# Fitting a minibinder to a bacterial deaminase-reductase domain

A protein surface that mixes charged side chains, oily patches and exposed backbone poses a chemical problem: a binder must cover the nonpolar parts without burying polar groups that then lack a partner. The site here was such a surface, on a bacterial bifunctional deaminase-reductase C-terminal domain-containing protein, and the binder was a 65-residue miniprotein. All structures and binding effects were computed rather than measured, so they may be mistaken.

Target sequence: MSTSVLDMSVSLDGYVADSDDFLGGEDGERLHKWSEAEKDSGRLYEVAAGFRDEWTAAGAVLAGRRTAELMDHWGGDHAGLPIFVPSHRPPGPAARWGYPLVTYVLDGIESAMAQAKAAAGGKDVQVRGAYTAQRALEAGVLDEVQIHQIPVLLGRGRRLFDVLTKEIELEIVRVIDTPEATHIRYRVRR

Starting binder sequence: MLTFKELYKKIYSIYKKYSKKADNDGDDAYLPDDVLESAREKYRKLKKEYPDEFTEILINAFPNV

A model of the two together, with the target as the first chain:
Amino acid sequence: MSTSVLDMSVSLDGYVADSDDFLGGEDGERLHKWSEAEKDSGRLYEVAAGFRDEWTAAGAVLAGRRTAELMDHWGGDHAGLPIFVPSHRPPGPAARWGYPLVTYVLDGIESAMAQAKAAAGGKDVQVRGAYTAQRALEAGVLDEVQIHQIPVLLGRGRRLFDVLTKEIELEIVRVIDTPEATHIRYRVRR
Amino acid sequence: MLTFKELYKKIYSIYKKYSKKADNDGDDAYLPDDVLESAREKYRKLKKEYPDEFTEILINAFPNV
């Protein structure tokens, strides 16, 4: 059975990007430093490589329309993986031209996730986009949340969880601590 | 020849430039077709020149995108 997973690097105070969604500036570089561990850094490299292996073992992607279009659907696939885009409106001609692995789903995020899980064939579904992840949480279709908690207080930026309308309880499933980040995997309670 | 970090920043600067042209942050946010086509051409050029690095950045970048 496929598992839908959100995986995000976040500051201790809950920010995932600066106010302009810019991850290439100082804040973004700080949030991703752990993933760039050098091969000779021992456990730091092994931990980063293990998360990379998790990502490459996924079977499908569910992404919000804004995210998918801004990234041009990752060039038509996500490293070979099919992409499902929940949207209330069909794509324009430019949005999906020549991309047979991109599917816009117009009948709700529950349908989009079901199709993504079917395509994933027992492998994970990666959820991309904080807003879409929150919609999936509230719809009851996001199974796990994986956080790379970075030891920094940014004090500003785009928050990971800012549009939830109800309390959602999580169970801690795995904790991996390093000097660069505390990596926490949560199961969403339903 | 760009380093991995320089390529990452270049990909993200394309993202940032076009994120300001998106309608909103909701599920139905979108780019106008001419804006999307322009972004696509820039991404395709980088993907053609740096195919393995481009794919790695898209997998390993952990933005709110």

Mutations always refer to the binder. Each variant was made from, and compared with, the best design up to that point, called the parent.

## Helices 2 and 3 and nearby segments

In the prediction, p.Ala61Leu rendered the binder no more or less sticky toward the target, and the parent was kept. Ala61, in helix 3, only grazed target His32. Leucine also reached toward target Leu23, Ser35 and Glu36, but just as lightly, while contacts elsewhere were both gained and lost.

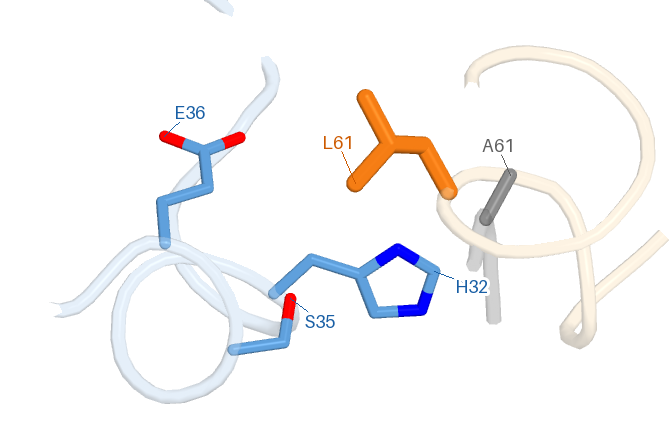
p.Ala61Leu, with the old side chain in gray, the new one in orange, and target His32, Ser35 and Glu36 in blue. In every panel, a dashed line is a polar contact in that particular model; some don't hold up in repeat predictions, and the text doesn't count them.

The predicted affinity conferred by p.Asp33Tyr with p.Asn64Leu trailed that of the parent. Asp33 in helix 2 had rested against target Ala94, and Asn64 in the C-terminal loop against target Met8. Both polar residues became larger and more hydrophobic, but the variant could not be placed reliably on the target, so contacts could not explain the decline.

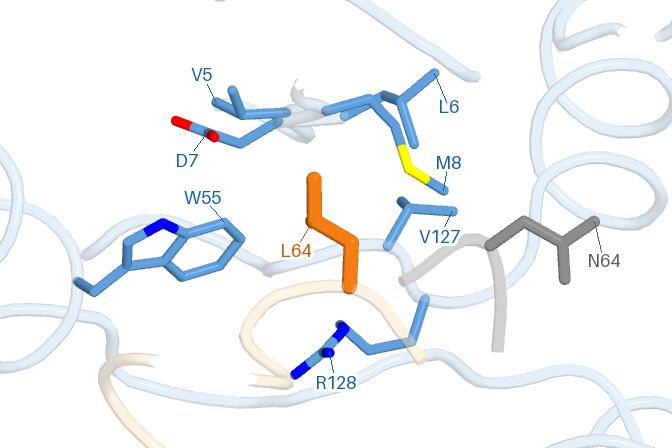
p.Asn64Leu, with the variant laid onto the parent's pose, near target Asp7, Met8, Trp55 and Arg128.

Compared with the parent, p.Ala29Ile with p.Tyr43Lys was predicted to reduce affinity sharply. Ala29 in strand 2 had touched target Arg66. Tyr43 in helix 2 had lain against target Leu70, Met71 and Asp72 and hydrogen-bonded to the Leu70 backbone. No trustworthy binding mode emerged, but a flexible, charged lysine would plausibly be a poor substitute for that ring.

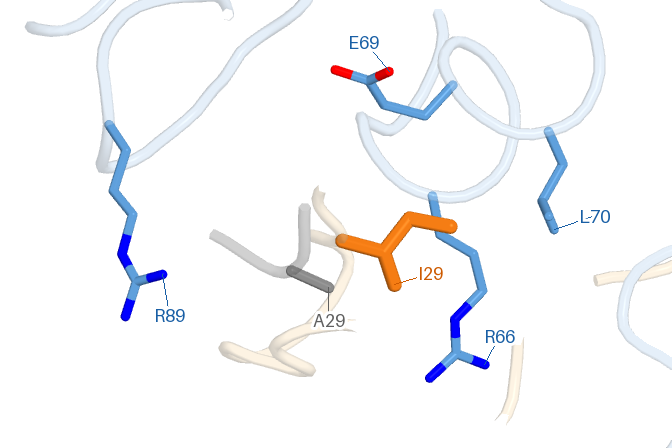
p.Ala29Ile near target Arg66, Glu69, Leu70 and Arg89.

Together, p.Arg40Ile and p.Leu58Ala left the modelled binder less sticky. Arg40 in helix 2 had formed a salt bridge with target Asp72 and hydrogen bonds to target Tyr99 and the backbone of Ala94 and Ala95, none of which an isoleucine side chain can make. Leu58 in helix 3 had leaned on target Trp74. The new pose was uncertain, and either mutation could have contributed.

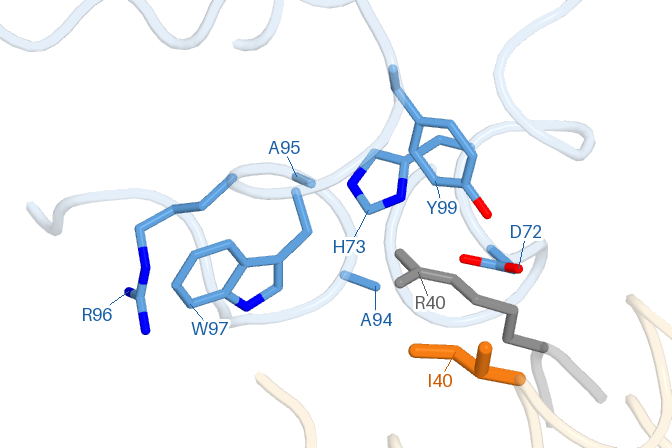
p.Arg40Ile near target Asp72, Ala94, Ala95 and Tyr99.

## Helix 1, strand 2 and the loops

The computed affinity of the variant carrying p.Lys16Val and p.Ser19Met fell below the parent's. In helix 1, Lys16 had contacted target Phe22 and Ser19 had contacted target Leu70. Nonpolar replacements might seem to suit such neighbors, but valine is a weak helix former and methionine needs more room than serine. Without a dependable pose, the cause remained open.

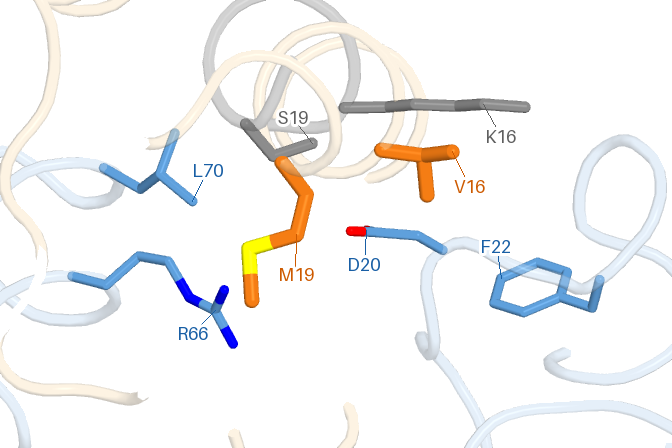
p.Lys16Val and p.Ser19Met near target Asp20, Phe22, Arg66 and Leu70.

Relative to the parent, p.Tyr30Asp with p.Leu31His was predicted to reduce affinity. Tyr30 in strand 2 had packed against target Arg65 and Arg89, whereas aspartate found no lasting partner despite its complementary charge. In the adjoining loop, His31 still touched target Leu70 but lost the packing and backbone hydrogen bond that leucine had made with target Glu69. The arginines may have offered a surface for a ring more readily than a salt bridge.

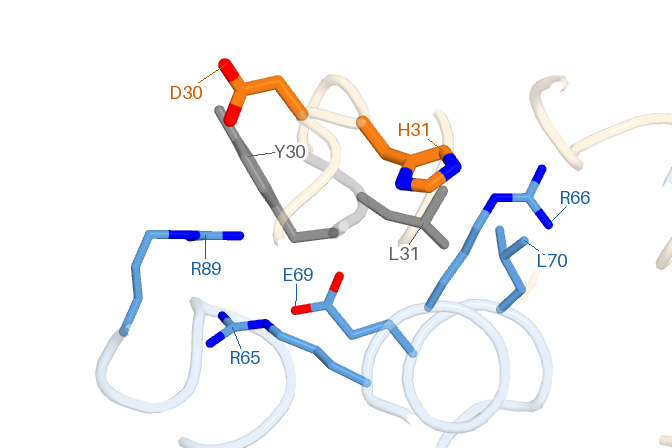
p.Tyr30Asp and p.Leu31His near target Arg65, Glu69, Leu70 and Arg89.

The pair p.Tyr8Asp and p.Phe62Thr made the binder less sticky in the model. Tyr8 in helix 1 had brushed target Leu23 and His32, and aspartate held no stable contact. In the C-terminal loop, Phe62 had skimmed target Leu23, while threonine skimmed target Met71 and Arg128. Such faint contacts explained little, although binder Asp27 also lost its salt bridge to target Arg135.

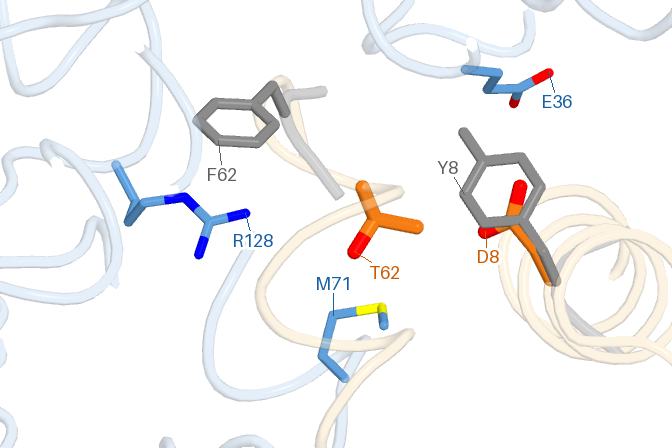
p.Phe62Thr and p.Tyr8Asp, with the parent laid onto the new pose, near target Glu36, Met71 and Arg128.

## Helices 2 and 3 and the C-terminal loop

The predicted affinity conferred by p.Ala39Leu with p.Glu56Tyr exceeded the parent's, and this variant became the new parent. Ala39 in helix 2 had made no consistent contact, but leucine reached target Leu70. In helix 3, Tyr56 gave up glutamate's salt bridge to target Arg52 and only grazed that residue. Binder Leu58 also gained packing against target Met71. Better coverage of this nonpolar patch may have outweighed the lost ion pair, though neither mutation was tested alone.

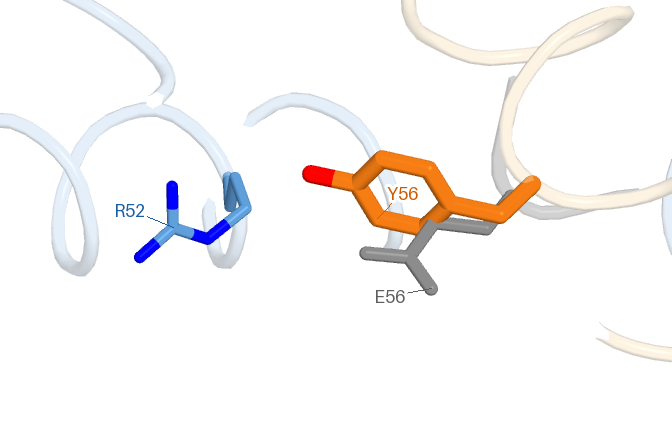
p.Glu56Tyr beside target Arg52.

Compared with this parent, p.Ala61Leu was predicted to enhance affinity, and it was carried forward. Alanine had no persistent contact here, while leucine lightly touched target Phe22, Leu23, His32 and Ser35. Those contacts scarcely accounted for the gain. The same mutation had been neutral earlier, so its value apparently depended on the surrounding sequence.

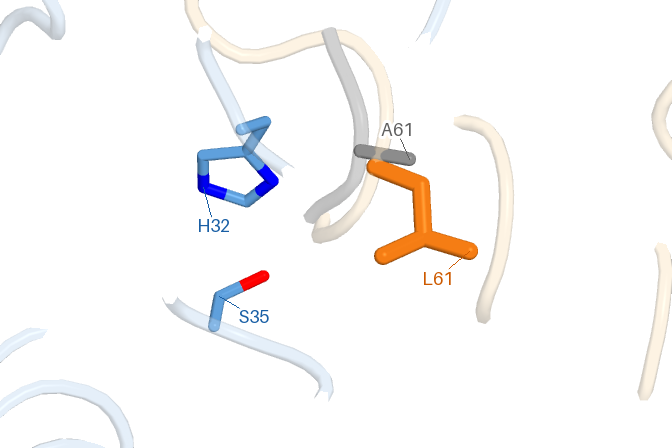
p.Ala61Leu near target His32 and Ser35.

In the calculation, p.Lys5Arg with p.Phe62Tyr rendered the binder less sticky. Position 5 in helix 1 kept its salt bridge to target Glu29. Phe62 had by now settled against target Phe22 and Met71, and tyrosine lost that packing, retaining only the backbone hydrogen bond to target Arg128. The added hydroxyl may have fitted poorly in these nonpolar surroundings.

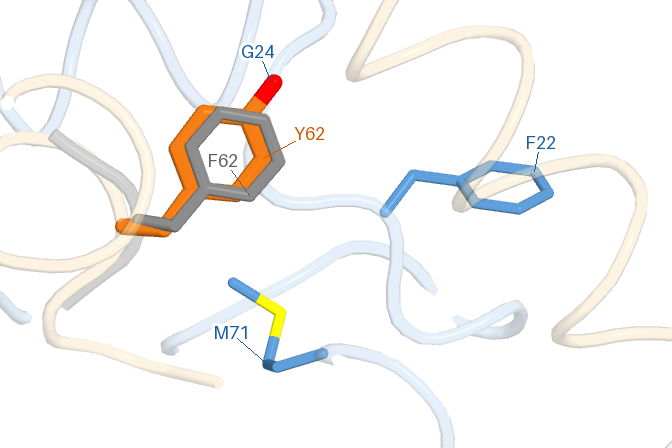
p.Phe62Tyr near target Phe22, Gly24 and Met71.

The expected affinity with p.Arg40Trp and p.Val65Leu lagged far behind the parent's. Trp40 contacted target Asp72, His73, Ala94 and Trp97 and hydrogen-bonded to the target Glu69 backbone, but the salt bridge to Asp72 was gone. At the binder's C terminus, Leu65 left valine's place against target Thr67 and Met71 for target Leu23 and Gly129. Both variants lacking Arg40 had now declined, suggesting that its charge mattered, although each carried a second mutation.

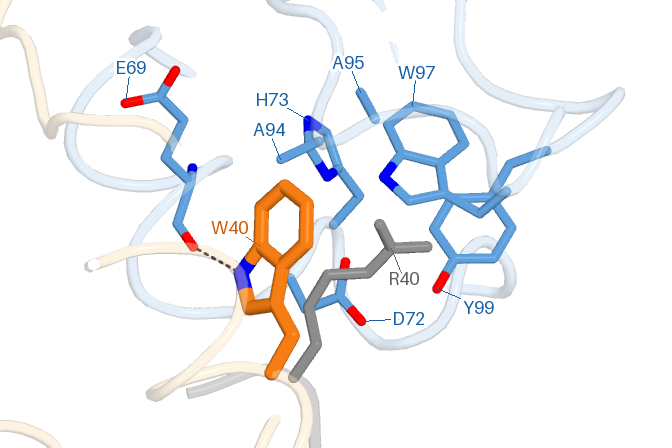
p.Arg40Trp near target Glu69, Asp72, His73 and Trp97.

## The central segment and the C-terminal loop

Against the parent, p.Ala22Leu with p.Pro63Lys was predicted to enhance affinity, and both were retained. In the loop after helix 1, Ala22 had lacked a regular partner, whereas leucine packed against target Arg66 and Leu70. Pro63 had touched target His32; lysine instead lay against target Trp55 and formed a salt bridge with target Asp7. Its hydrocarbon stem and charged tip seemed well matched to an aromatic residue beside an acid, though the credit could not be divided between the mutations.

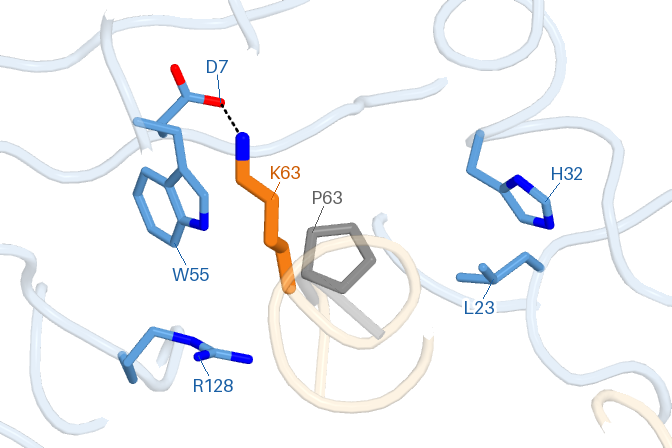
p.Pro63Lys near target Asp7, His32, Trp55 and Arg128.

The mutation p.Ala29Leu left the modelled binder about as sticky as before and was not adopted. The main-chain hydrogen bond to target Arg66 persisted, and leucine added packing there, while salt bridges elsewhere came and went. This tolerance of a larger residue hinted that p.Tyr43Lys had caused the earlier steep decline, although that variant had a different parent and a β-branched isoleucine at position 29.

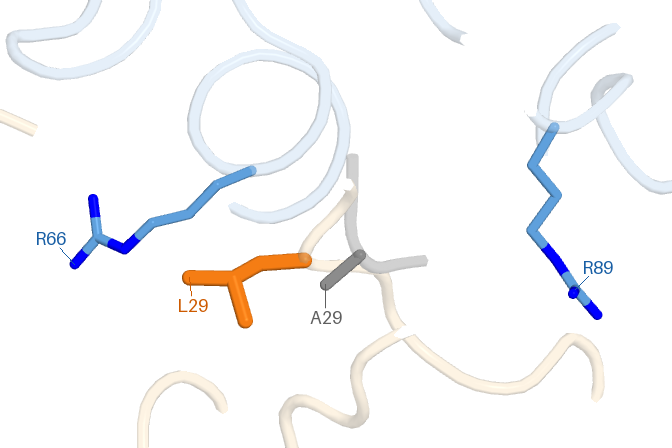
p.Ala29Leu beside target Arg66 and Arg89.

The predicted affinity conferred by p.Ile59Ser with p.Lys63Pro fell far short of the parent's. Ile59 in helix 3 had packed against target His78 and Ala79 and made a backbone hydrogen bond to target Trp55; the small, polar serine merely brushed them. Pro63 returned to target His32, abandoning the Asp7 salt bridge. Losing nonpolar packing and an ion pair together plausibly explained the size of the drop.

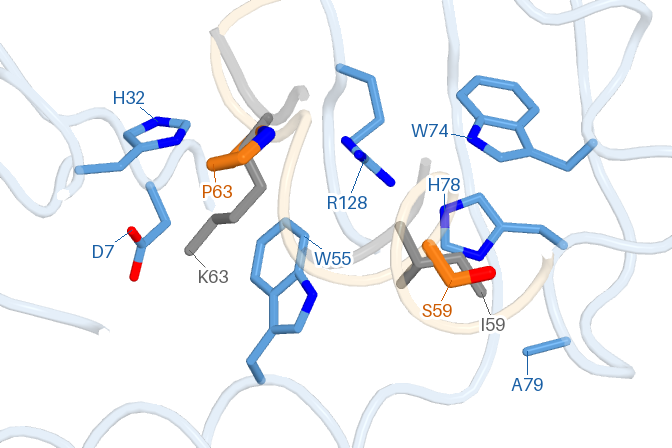
p.Lys63Pro and p.Ile59Ser near target Asp7, His32, Trp55, His78 and Ala79.

Compared with the parent, p.Leu22Gly with p.Asn64Leu was predicted to reduce affinity greatly. Glycine surrendered the packing against target Arg66 and Leu70 and probably loosened its loop. Asn64 had been hydrogen-bonding to the backbone of target Ser9 and Val16, which leucine's side chain cannot do, and Leu64 moved to target His32. Both variants containing Leu64 had thus lost ground, consistent with a preference for the amide, although the mutation was never isolated.

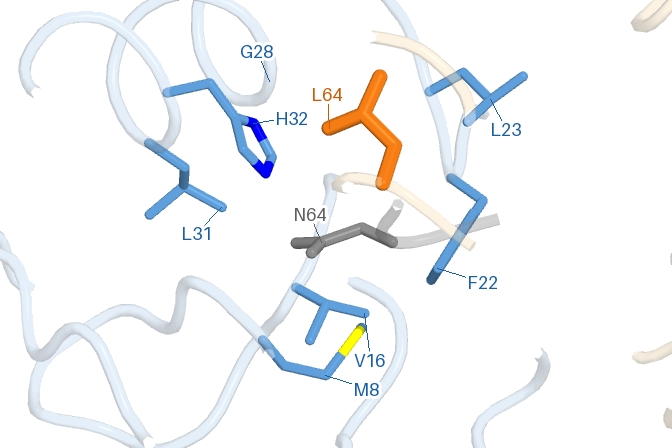
p.Asn64Leu near target Met8, Val16, Leu23 and His32.

## Around target Phe22 and Met71

According to the model, p.Asp23Lys with p.Phe62Met rendered the binder stickier, and this variant became the parent. Asp23 in strand 1 had formed a salt bridge with target Arg89, whereas lysine made no enduring contact. Met62 lost target Phe22 but kept the packing against target Met71, which neither threonine nor tyrosine had achieved, and the backbone hydrogen bond to target Arg128. These local changes did not explain the gain; new contacts from helix 1, including a hydrogen bond from binder Tyr15 to target Arg158, may have helped.

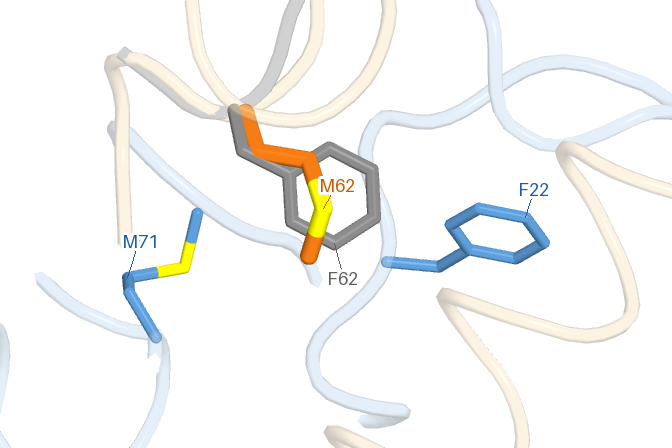
p.Phe62Met near target Phe22 and Met71.

The computed affinity with p.Lys16Ile and p.Leu58Ala roughly equalled that of the parent, which was kept. Ile16 exchanged lysine's salt bridge to target Asp20 for packing against target Phe22. Ala58 lost its packing against target Met71 and Trp74 but made a backbone hydrogen bond to Trp74. Either the effects offset each other or both positions were tolerant, in which case p.Arg40Ile and p.Ser19Met were the likelier causes of the earlier declines.

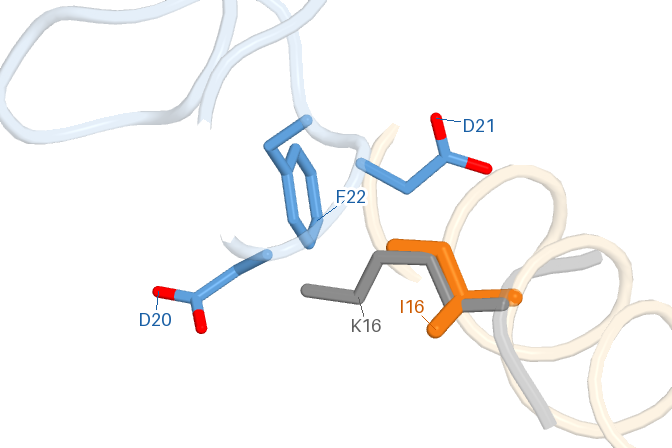
p.Lys16Ile near target Asp20, Asp21 and Phe22.

## The interface as a whole

The best design combined p.Ala22Leu, p.Asp23Lys, p.Ala39Leu, p.Glu56Tyr, p.Ala61Leu, p.Phe62Met and p.Pro63Lys. It was predicted to bind far better than the starting design, and its interface was modelled with confidence.

Final binder sequence: MLTFKELYKKIYSIYKKYSKKLKNDGDDAYLPDDVLESLREKYRKLKKEYPDEFTYILINLMKNV

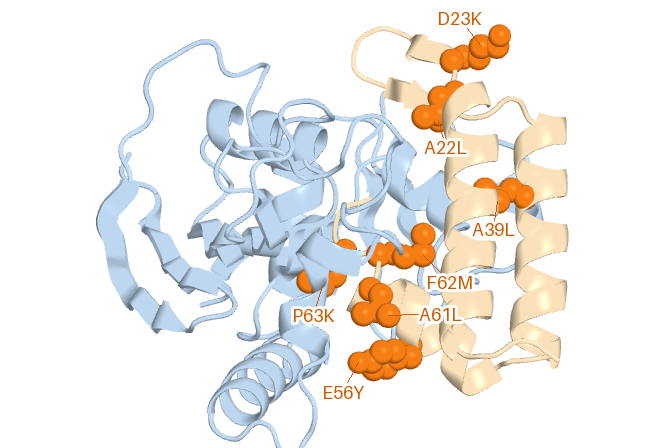
The final complex, with the target in pale blue, the binder in pale orange and the side chains that differ from the start as orange spheres.

The predictions favored broad coverage of target Leu70 and Met71, supplied by binder Tyr15, Leu31, Leu39, Tyr43, Met62 and Val65. They also favored nonpolar or aromatic side chains at binder positions 22, 30 and 59, against target Arg66, Arg89 and the His78–Ala79 loop, respectively. Tyr8 and Tyr12 covered target Phe22, and Leu61 helped in one of the two backgrounds tested.

Around this packing, the models favored specific polar partners: binder Arg40 near target Asp72 and Tyr99, Lys63 at target Asp7, and Asn64 against the backbone of target Ser9 and Val16. Salt bridges were not equally valuable, since those made by binder Glu56 and Asp23 were lost in improved variants.

Because most mutations came in pairs, these preferences remained inferences. On that basis, the predictions favored avoiding hydrophobic replacements for Arg40 and Asn64, charged replacements for Tyr8, Tyr30 and Tyr43, hydroxyl-bearing side chains at position 62, and very small residues at positions 22 and 59.